The binder covers a helical face of a response regulator transcription factor from Micromonospora, where a strip of leucines, valines and alanines runs between charged side chains. The target sequence may represent a single domain of the protein. All complexes are modeled, and every binding outcome is a prediction drawn from them, not a measurement.

Target: EWEQVRQAHAELRGLLRRIDDPELRDRLDAVADRLVGAVNRPEGGATVPSTLSPRETDVLACVALGCTNADVADQLGLRPETVKSYLRSAMRKLGAHTRLEVVVAARRAGLLP

Starting binder, a two-helix, 63-residue miniprotein: MSRERREDLEDAEKELKEAKKAFRRFKRRNANNPGAAEQIRLIGKVLKILERYYKLISRALSA

The predicted pose of the binder on its target:
Amino acid sequence: EWEQVRQAHAELRGLLRRIDDPELRDRLDAVADRLVGAVNRPEGGATVPSTLSPRETDVLACVALGCTNADVADQLGLRPETVKSYLRSAMRKLGAHTRLEVVVAARRAGLLP
Amino acid sequence: MSRERREDLEDAEKELKEAKKAFRRFKRRNANNPGAAEQIRLIGKVLKILERYYKLISRALSA
Repeated sequence: EWEQVRQAHAELRGLLRRIDDPELRDRLDAVADRLVGAVNRPEGGATVPSTLSPRETDVLACVALGCTNADVADQLGLRPETVKSYLRSAMRKLGAHTRLEVVVAARRAGLLP
Repeated sequence: MSRERREDLEDAEKELKEAKKAFRRFKRRNANNPGAAEQIRLIGKVLKILERYYKLISRALSA
């Protein structure tokens, strides 16, 4: 059941690359990321999650270098609103309330260099 | 189901709704553009696949 979703993800990413409209590609990619994240998340409940989606990791890496949301959007080919959503999700997952806190928490968890 | 999985699923639902809105806008922008027919079909296919997987995951996590 979960394997079907994981196996289809690579096919979906191939289809997503063929979408020319950046808003649609970005939004559909975000849906796929969220679904894969839900499937791959470890059972166990209350502990700090050890997994960010690939997009959340990419966003945090740019934020750690001092990028604004607009800078991240430009570098990753995303809309600024999508960057904001990924950042909010990463902050929620890591229990962080500020941009600095989320970068620090991600480094401590081994999710960033 | 963990809180984090539930939150990911809720985020996916929100993004899916926004993607559907964006697709309607795309179709309106290209209503007179026969060159967009392939893109419209491709986007619709991806949306249907994602809706199907959202429903499967939602049912599995609700059980």

Each design mutates the working design, initially the starting binder, and is compared with it.

I57V/A60K alters the end of binder helix 2, where Ile57 touches target Trp2, Leu35 and Val39, and Ala60 touches Trp2. Computed binding goes up, and this becomes the working design. Val57 gives up Leu35 but keeps its other partners, while Lys60 still meets Trp2. The contacts do not explain the gain.

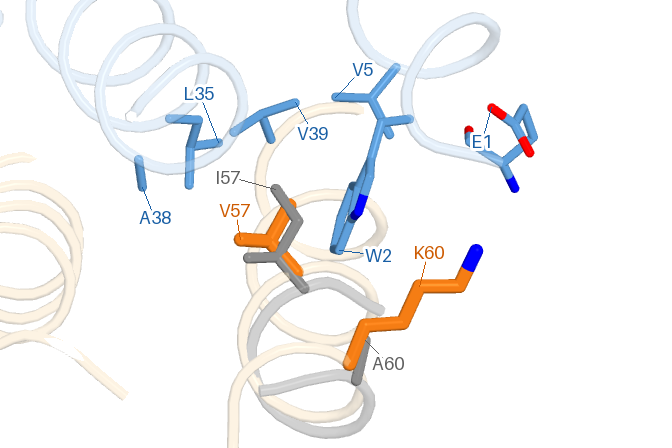
I57V/A60K near target Trp2, Leu35 and Val39, with old side chains gray, new ones orange and target residues blue. Dashes in these pictures mark polar contacts in a single prediction; some don't hold up in repeat predictions, and the text doesn't count them.

R5I/F26Y/Q39H spans both helices. Binder Arg5 hydrogen-bonds to the target backbone at Ala38 and Arg41, Phe26 lies against Asp21 and Leu24, and Gln39 bonds to the backbone at Arg18 and Asp20. The predicted effect is negative, so the mutations are dropped. Tyr26 keeps the same neighbors, but Ile5 loses both bonds and His39 retains only that to Asp20. The missing backbone bonds are a plausible cause.

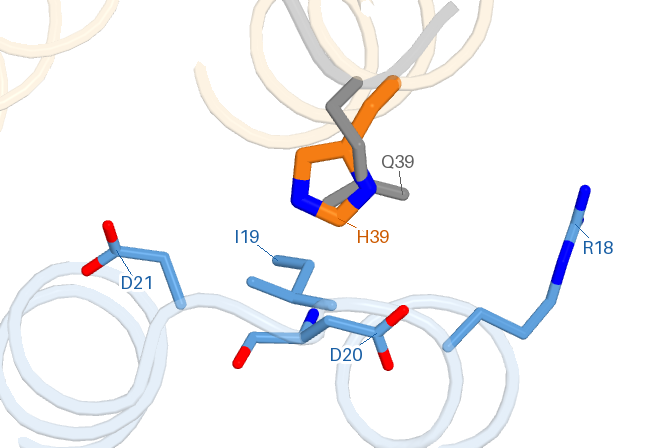
Q39H beside target residues Arg18 to Asp21.

In A19I/K45R/V46A, binder Ala19 and Lys45 start with only glancing contacts, while Val46 touches target Leu15 and Leu28. The design is more likely to bind, by the model, and becomes the working design. Ile19 reaches target Arg27 and Leu28, Arg45 forms a salt bridge with Glu11 and rests on Leu15, and Ala46 touches only Leu15. Added packing and charge pairing may both help, though no mutation is tested alone.

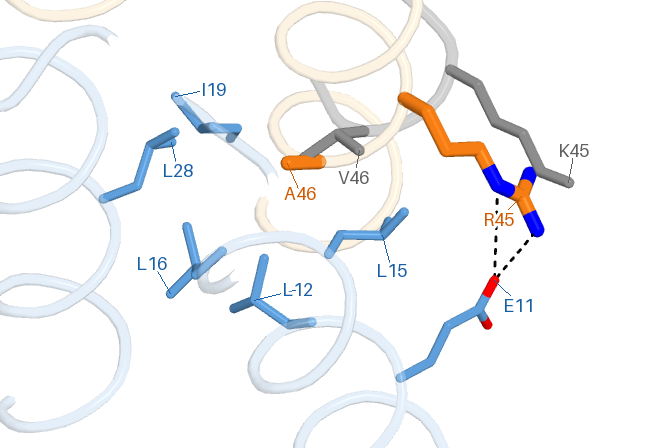
V46A and K45R with target Glu11, Leu15 and Leu28.

D11N/L47F replaces binder Asp11, salt-bridged to target Arg34, and Leu47, which touches Leu28. The pair is predicted to be tolerated but is not kept. Asn11 stays against Arg34 without the bridge, and Phe47 only grazes Leu28, suggesting that neither original interaction is essential.

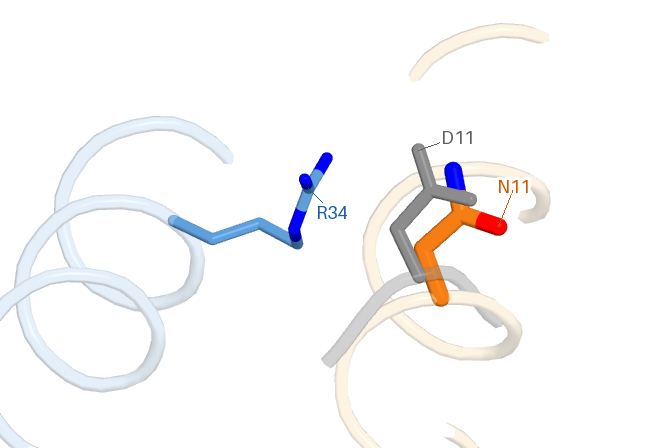
D11N next to target Arg34.

L42V/I49L changes two aliphatic residues in helix 2: Leu42 rests on target Arg18, and Ile49 on Ala8 and Glu11. Computed binding stays about level, and the working design stands. Both replacements keep those partners, with Leu49 adding target Leu12, so similar hydrocarbon side chains seem to serve equally well.

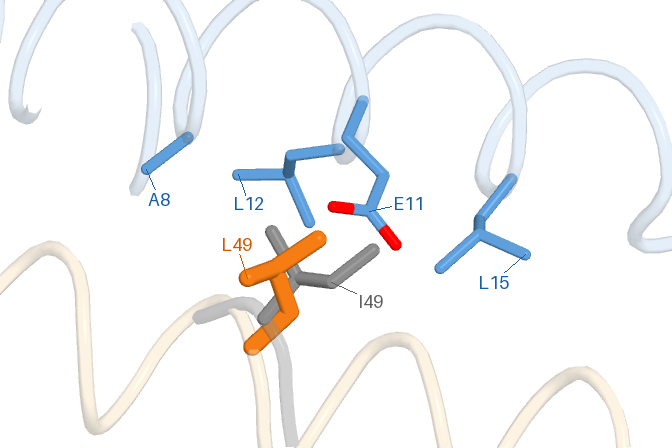
I49L among target Ala8, Glu11, Leu12 and Leu15.

E38G removes the binder side chain that forms a salt bridge with target Arg18. The predicted effect is neutral, and Glu38 is retained. Gly38 makes no lasting contact, so the bridge probably adds little, as is common for ion pairs exposed to water.

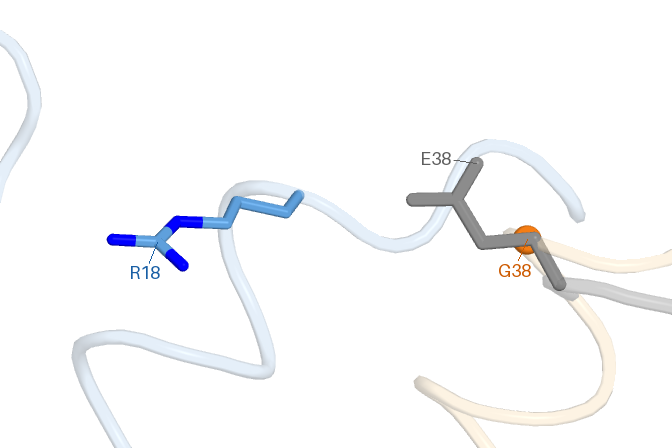
E38G opposite target Arg18.

Q39R/R52L replaces binder Gln39, with its bonds to the target backbone, and Arg52, which merely brushes target Gln4. Computed binding goes down sharply, and the design is discarded. Arg39 loses both bonds and only skims Asp20 and Asp21, while Leu52 has no stable partner. As with histidine, the likely problem is the loss of glutamine's fit to this loop, which an opposite charge apparently cannot replace.

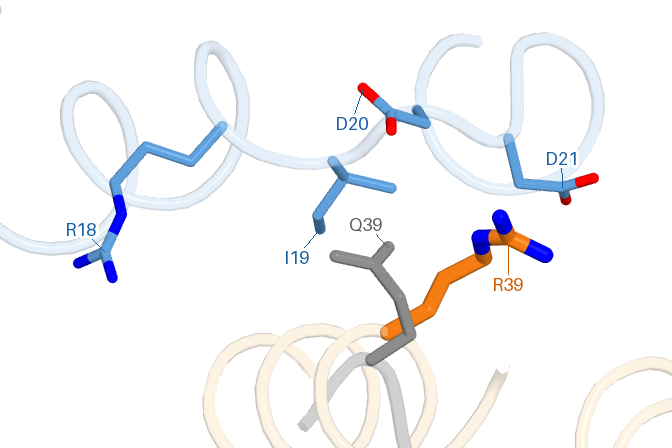
Q39R alongside target Arg18, Ile19, Asp20 and Asp21.

E38R/R52E/V57S reverses the charges of binder Glu38, paired with target Arg18, and the peripheral Arg52, and replaces Val57, which touches Val5 and Val39. The combination is far inferior by the score and is dropped. Arg38 now sits near the like-charged Arg18, Glu52 has no steady partner, and Ser57 scarcely reaches Val39. Repulsion and lost hydrophobic contact could both contribute.

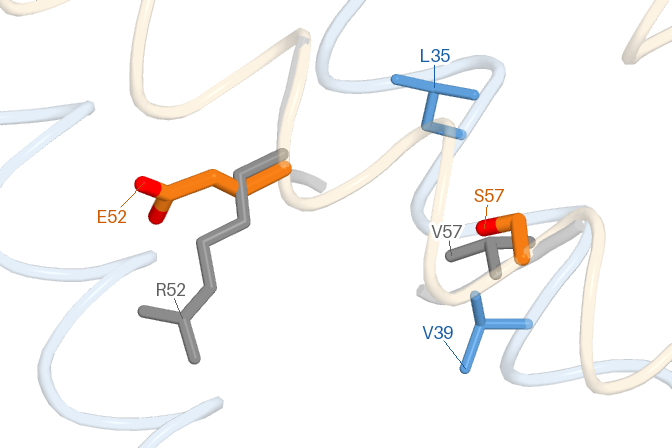
V57S and R52E, with the old binder overlaid on the new pose and target Leu35 and Val39 shown.

D11E lengthens the binder acid paired with target Arg34. The design is about as likely to bind, by the model, and Asp11 stays. Glu11 touches Arg34 without a salt bridge, while binder Glu15 switches its own bridge from Arg27 to Arg34. The charged partners along this edge appear to rearrange at little cost.

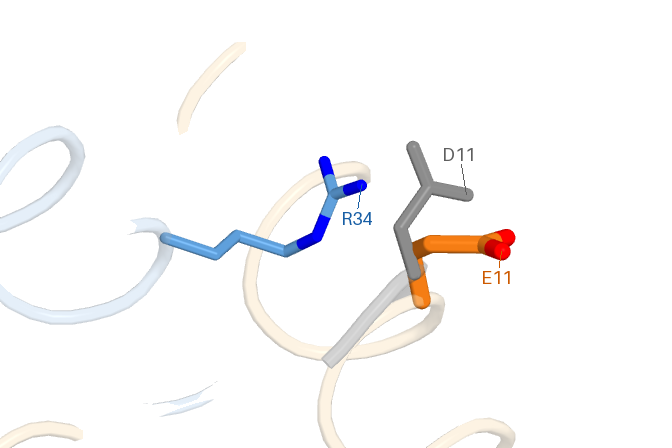
D11E beside target Arg34.

L50N puts a polar residue in the middle of the interface, where binder Leu50 contacts target Leu12, Leu28, Val31 and Ala32. The mutation is predicted to be advantageous and joins the working design. Asn50 keeps all but Ala32 and hydrogen-bonds to the backbone of Leu28. Burying an amide is usually costly, but here a backbone partner probably compensates, with most of the packing preserved.

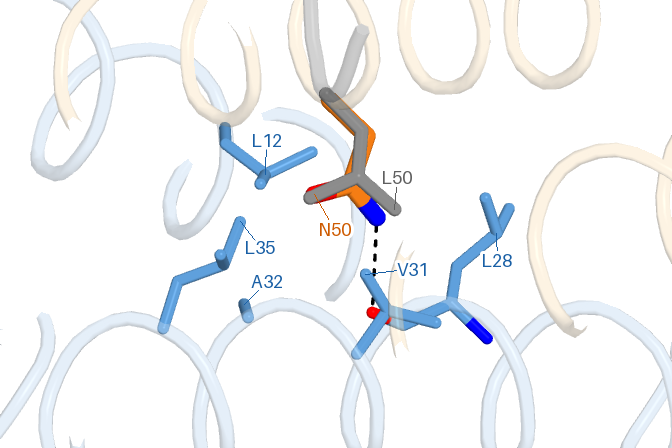
L50N among target Leu12, Leu28, Val31, Ala32 and Leu35.

D11R/L56I changes binder Asp11, the partner of target Arg34, and Leu56, which lies against Gln4 and Val5. The predicted effect is strongly negative, and neither mutation is kept. Arg11 places a positive charge beside Arg34, and Ile56 loses Gln4. Since asparagine and glutamate are tolerated at position 11, repulsion is a likelier cause than the missing bridge, although Ile56 may share the blame.

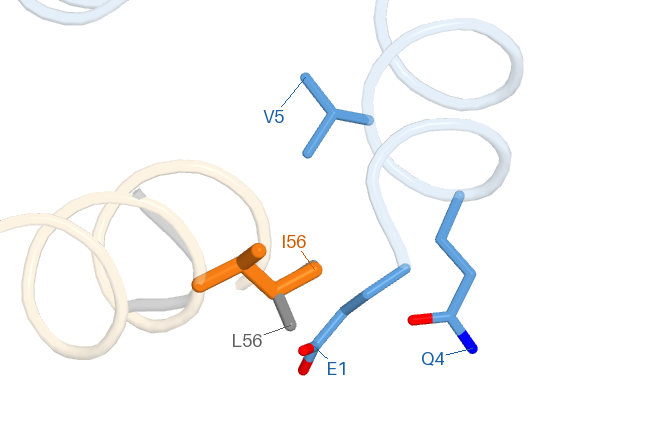
L56I near target Glu1, Gln4 and Val5, with the old binder overlaid on the new pose.

A46Y enlarges binder Ala46, whose only partner is target Leu15. The mutation is predicted to be severely damaging and is rejected. Tyr46 reaches target Leu12, Leu15, Leu16, Ile19 and Leu28 and bonds to the Leu28 backbone. However, binder Asn50 loses its own bond there, Arg45 loses its bridge to target Glu11, and Ile43 leaves Leu24. The ring probably crowds the site, making new contacts at its neighbors' expense.

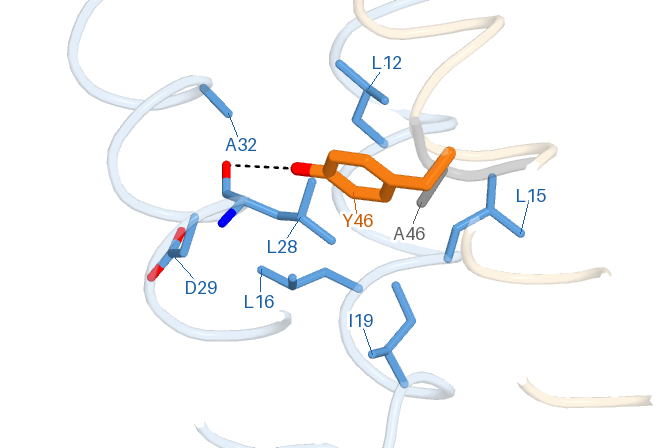
A46Y amid target Leu12, Leu15, Leu16, Ile19 and Leu28.

E4Y/N50I replaces binder Glu4, which rests on target Arg41, and the backbone-bonded Asn50. Computed binding goes down, so the working design is unchanged. Tyr4 touches target Gly44 instead, and Ile50 keeps asparagine's neighbors without its hydrogen bond. That loss fits the earlier comparison with leucine, though Tyr4 may also matter.

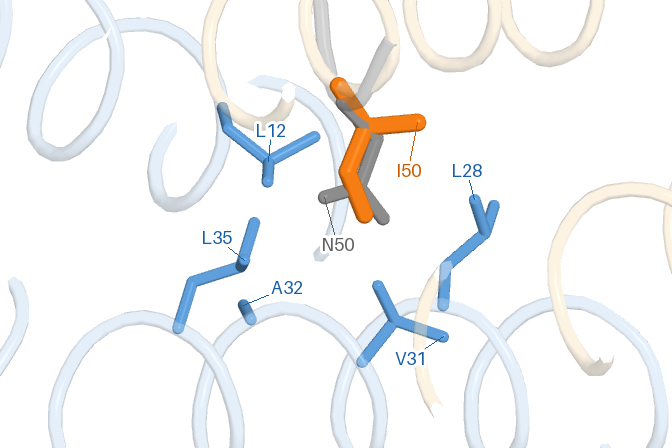
N50I with target Leu12, Leu28, Val31 and Ala32.

E4Q/E18M/Y53W involves binder Glu4 at target Arg41, Glu18 just grazing Arg27, and Tyr53, which spans Val5, Ala8, His9, Ala32 and Leu35. This design is much less likely to bind, by the model, and is set aside. Gln4 hydrogen-bonds to Arg41, Met18 settles against Arg27, and Trp53 adds Leu12 and Val36. These gains do not explain the decline, but binder Leu47 and Ile49 each lose a leucine partner, hinting that the larger ring displaces helix 2.

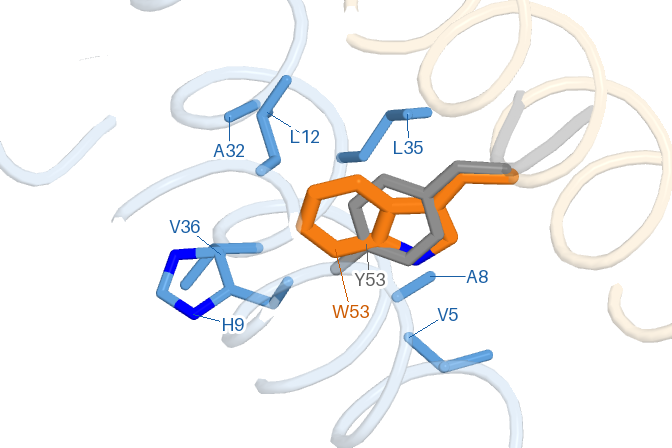
Y53W among target Val5, His9, Leu12, Leu35 and Val36, with the old binder overlaid on the new pose.

R5E/L16M/I49V alters binder Arg5, now bonded to the target backbone at Ala38 and Val39, Leu16 on Val31, and Ile49 on Ala8, Glu11, Leu12 and Leu15. It is inferior by the score and is not adopted. Met16 keeps Val31, but Glu5 loses its bonds, Val49 loses Ala8, and the bond from binder Asn50 also disappears. Any of these losses could account for the result.

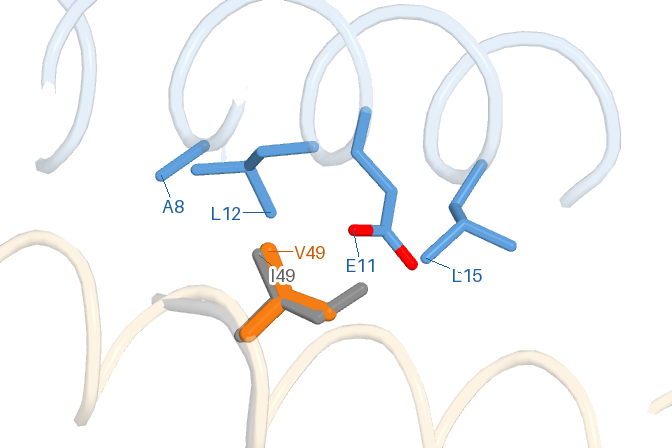
I49V beside target Ala8, Glu11, Leu12 and Leu15, with the old binder overlaid on the new pose.

I49H/N50L changes binder Ile49, which lies along the target's first helix, and Asn50, bonded to target Leu28. Computed binding goes down steeply, and both are discarded. His49 touches only Leu15, Leu50 regains Ala32 but lacks the bond, and binder Arg45 loses its salt bridge. Leucine is already disfavored at position 50, and histidine's reduced packing probably adds to the cost.

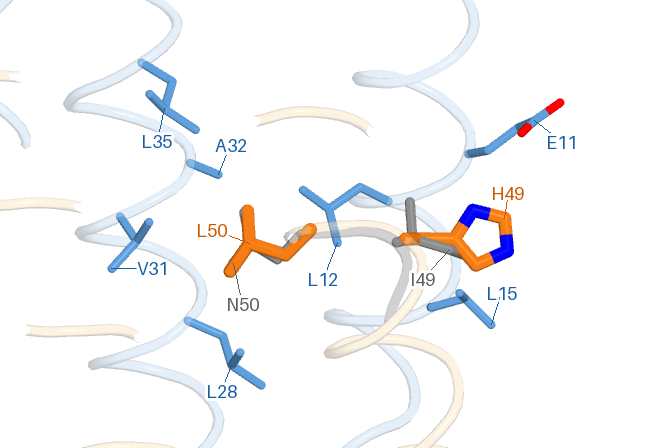
N50L and I49H near target Leu12, Leu15 and Leu28, with the old binder overlaid on the new pose.

R5Q/I43V replaces binder Arg5, with its backbone bonds, and Ile43, which touches target Ile19 and Leu24. The changes are predicted to be tolerated but are not carried forward. Val43 keeps both partners, and Gln5 still bonds to the backbone of target Ala38. Isoleucine and glutamate both lose that bond, suggesting that hydrogen bonding matters more than positive charge at position 5.

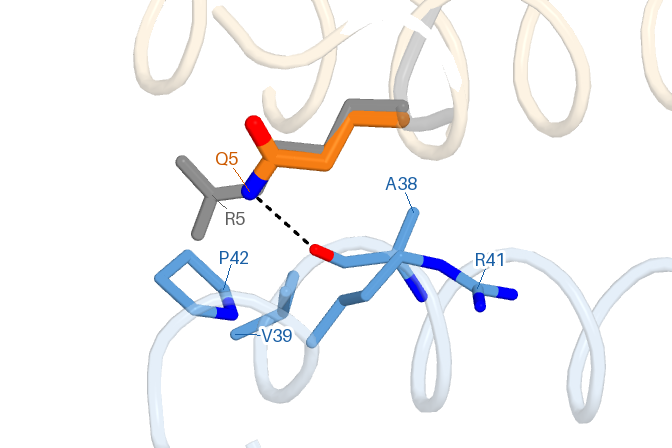
R5Q beside target Ala38, Val39, Arg41 and Pro42.

The best design overall carries A19I/K45R/V46A/L50N/I57V/A60K. It is far more likely to bind than the starting binder, by the model, and its interface is predicted with confidence.

Final binder: MSRERREDLEDAEKELKEIKKAFRRFKRRNANNPGAAEQIRLIGRALKINERYYKLVSRKLSA

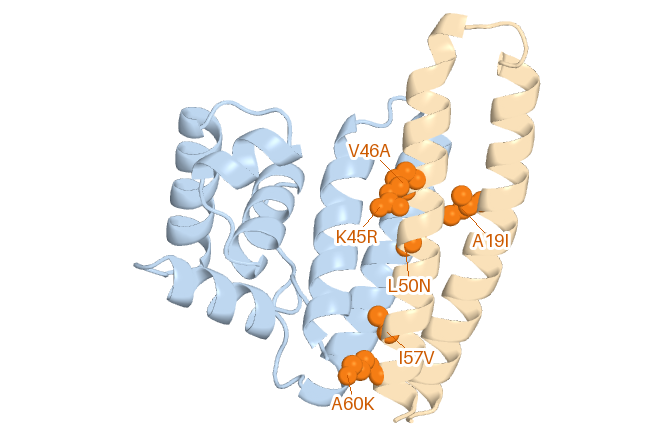
The final complex, with the target pale blue, the binder pale orange and side chains that differ from the start as orange spheres.

For this target, the predictions favor a closely fitted hydrophobic surface anchored by hydrogen bonds to the target backbone. Binder helix 2 supplies most of the packing, with a small residue at 46, isoleucine or leucine at 49, tyrosine at 53 and an aliphatic residue at 57. Ile19, Arg45 and Lys60 extend the interface, although each is supported only as part of a group. The favored anchors are asparagine at 50 for target Leu28, glutamine at 39 for Arg18 and Asp20, and arginine or glutamine at 5 for Ala38. Of these, only Asn50 is tested alone.

The salt bridges from binder positions 11 and 38 appear individually dispensable, but arginine at either is best avoided, since it faces target Arg34 or Arg18. The predictions also disfavor tyrosine at 46 and, less certainly, tryptophan at 53, histidine at 49 and serine at 57. A larger side chain is not favored simply because it touches more of the target.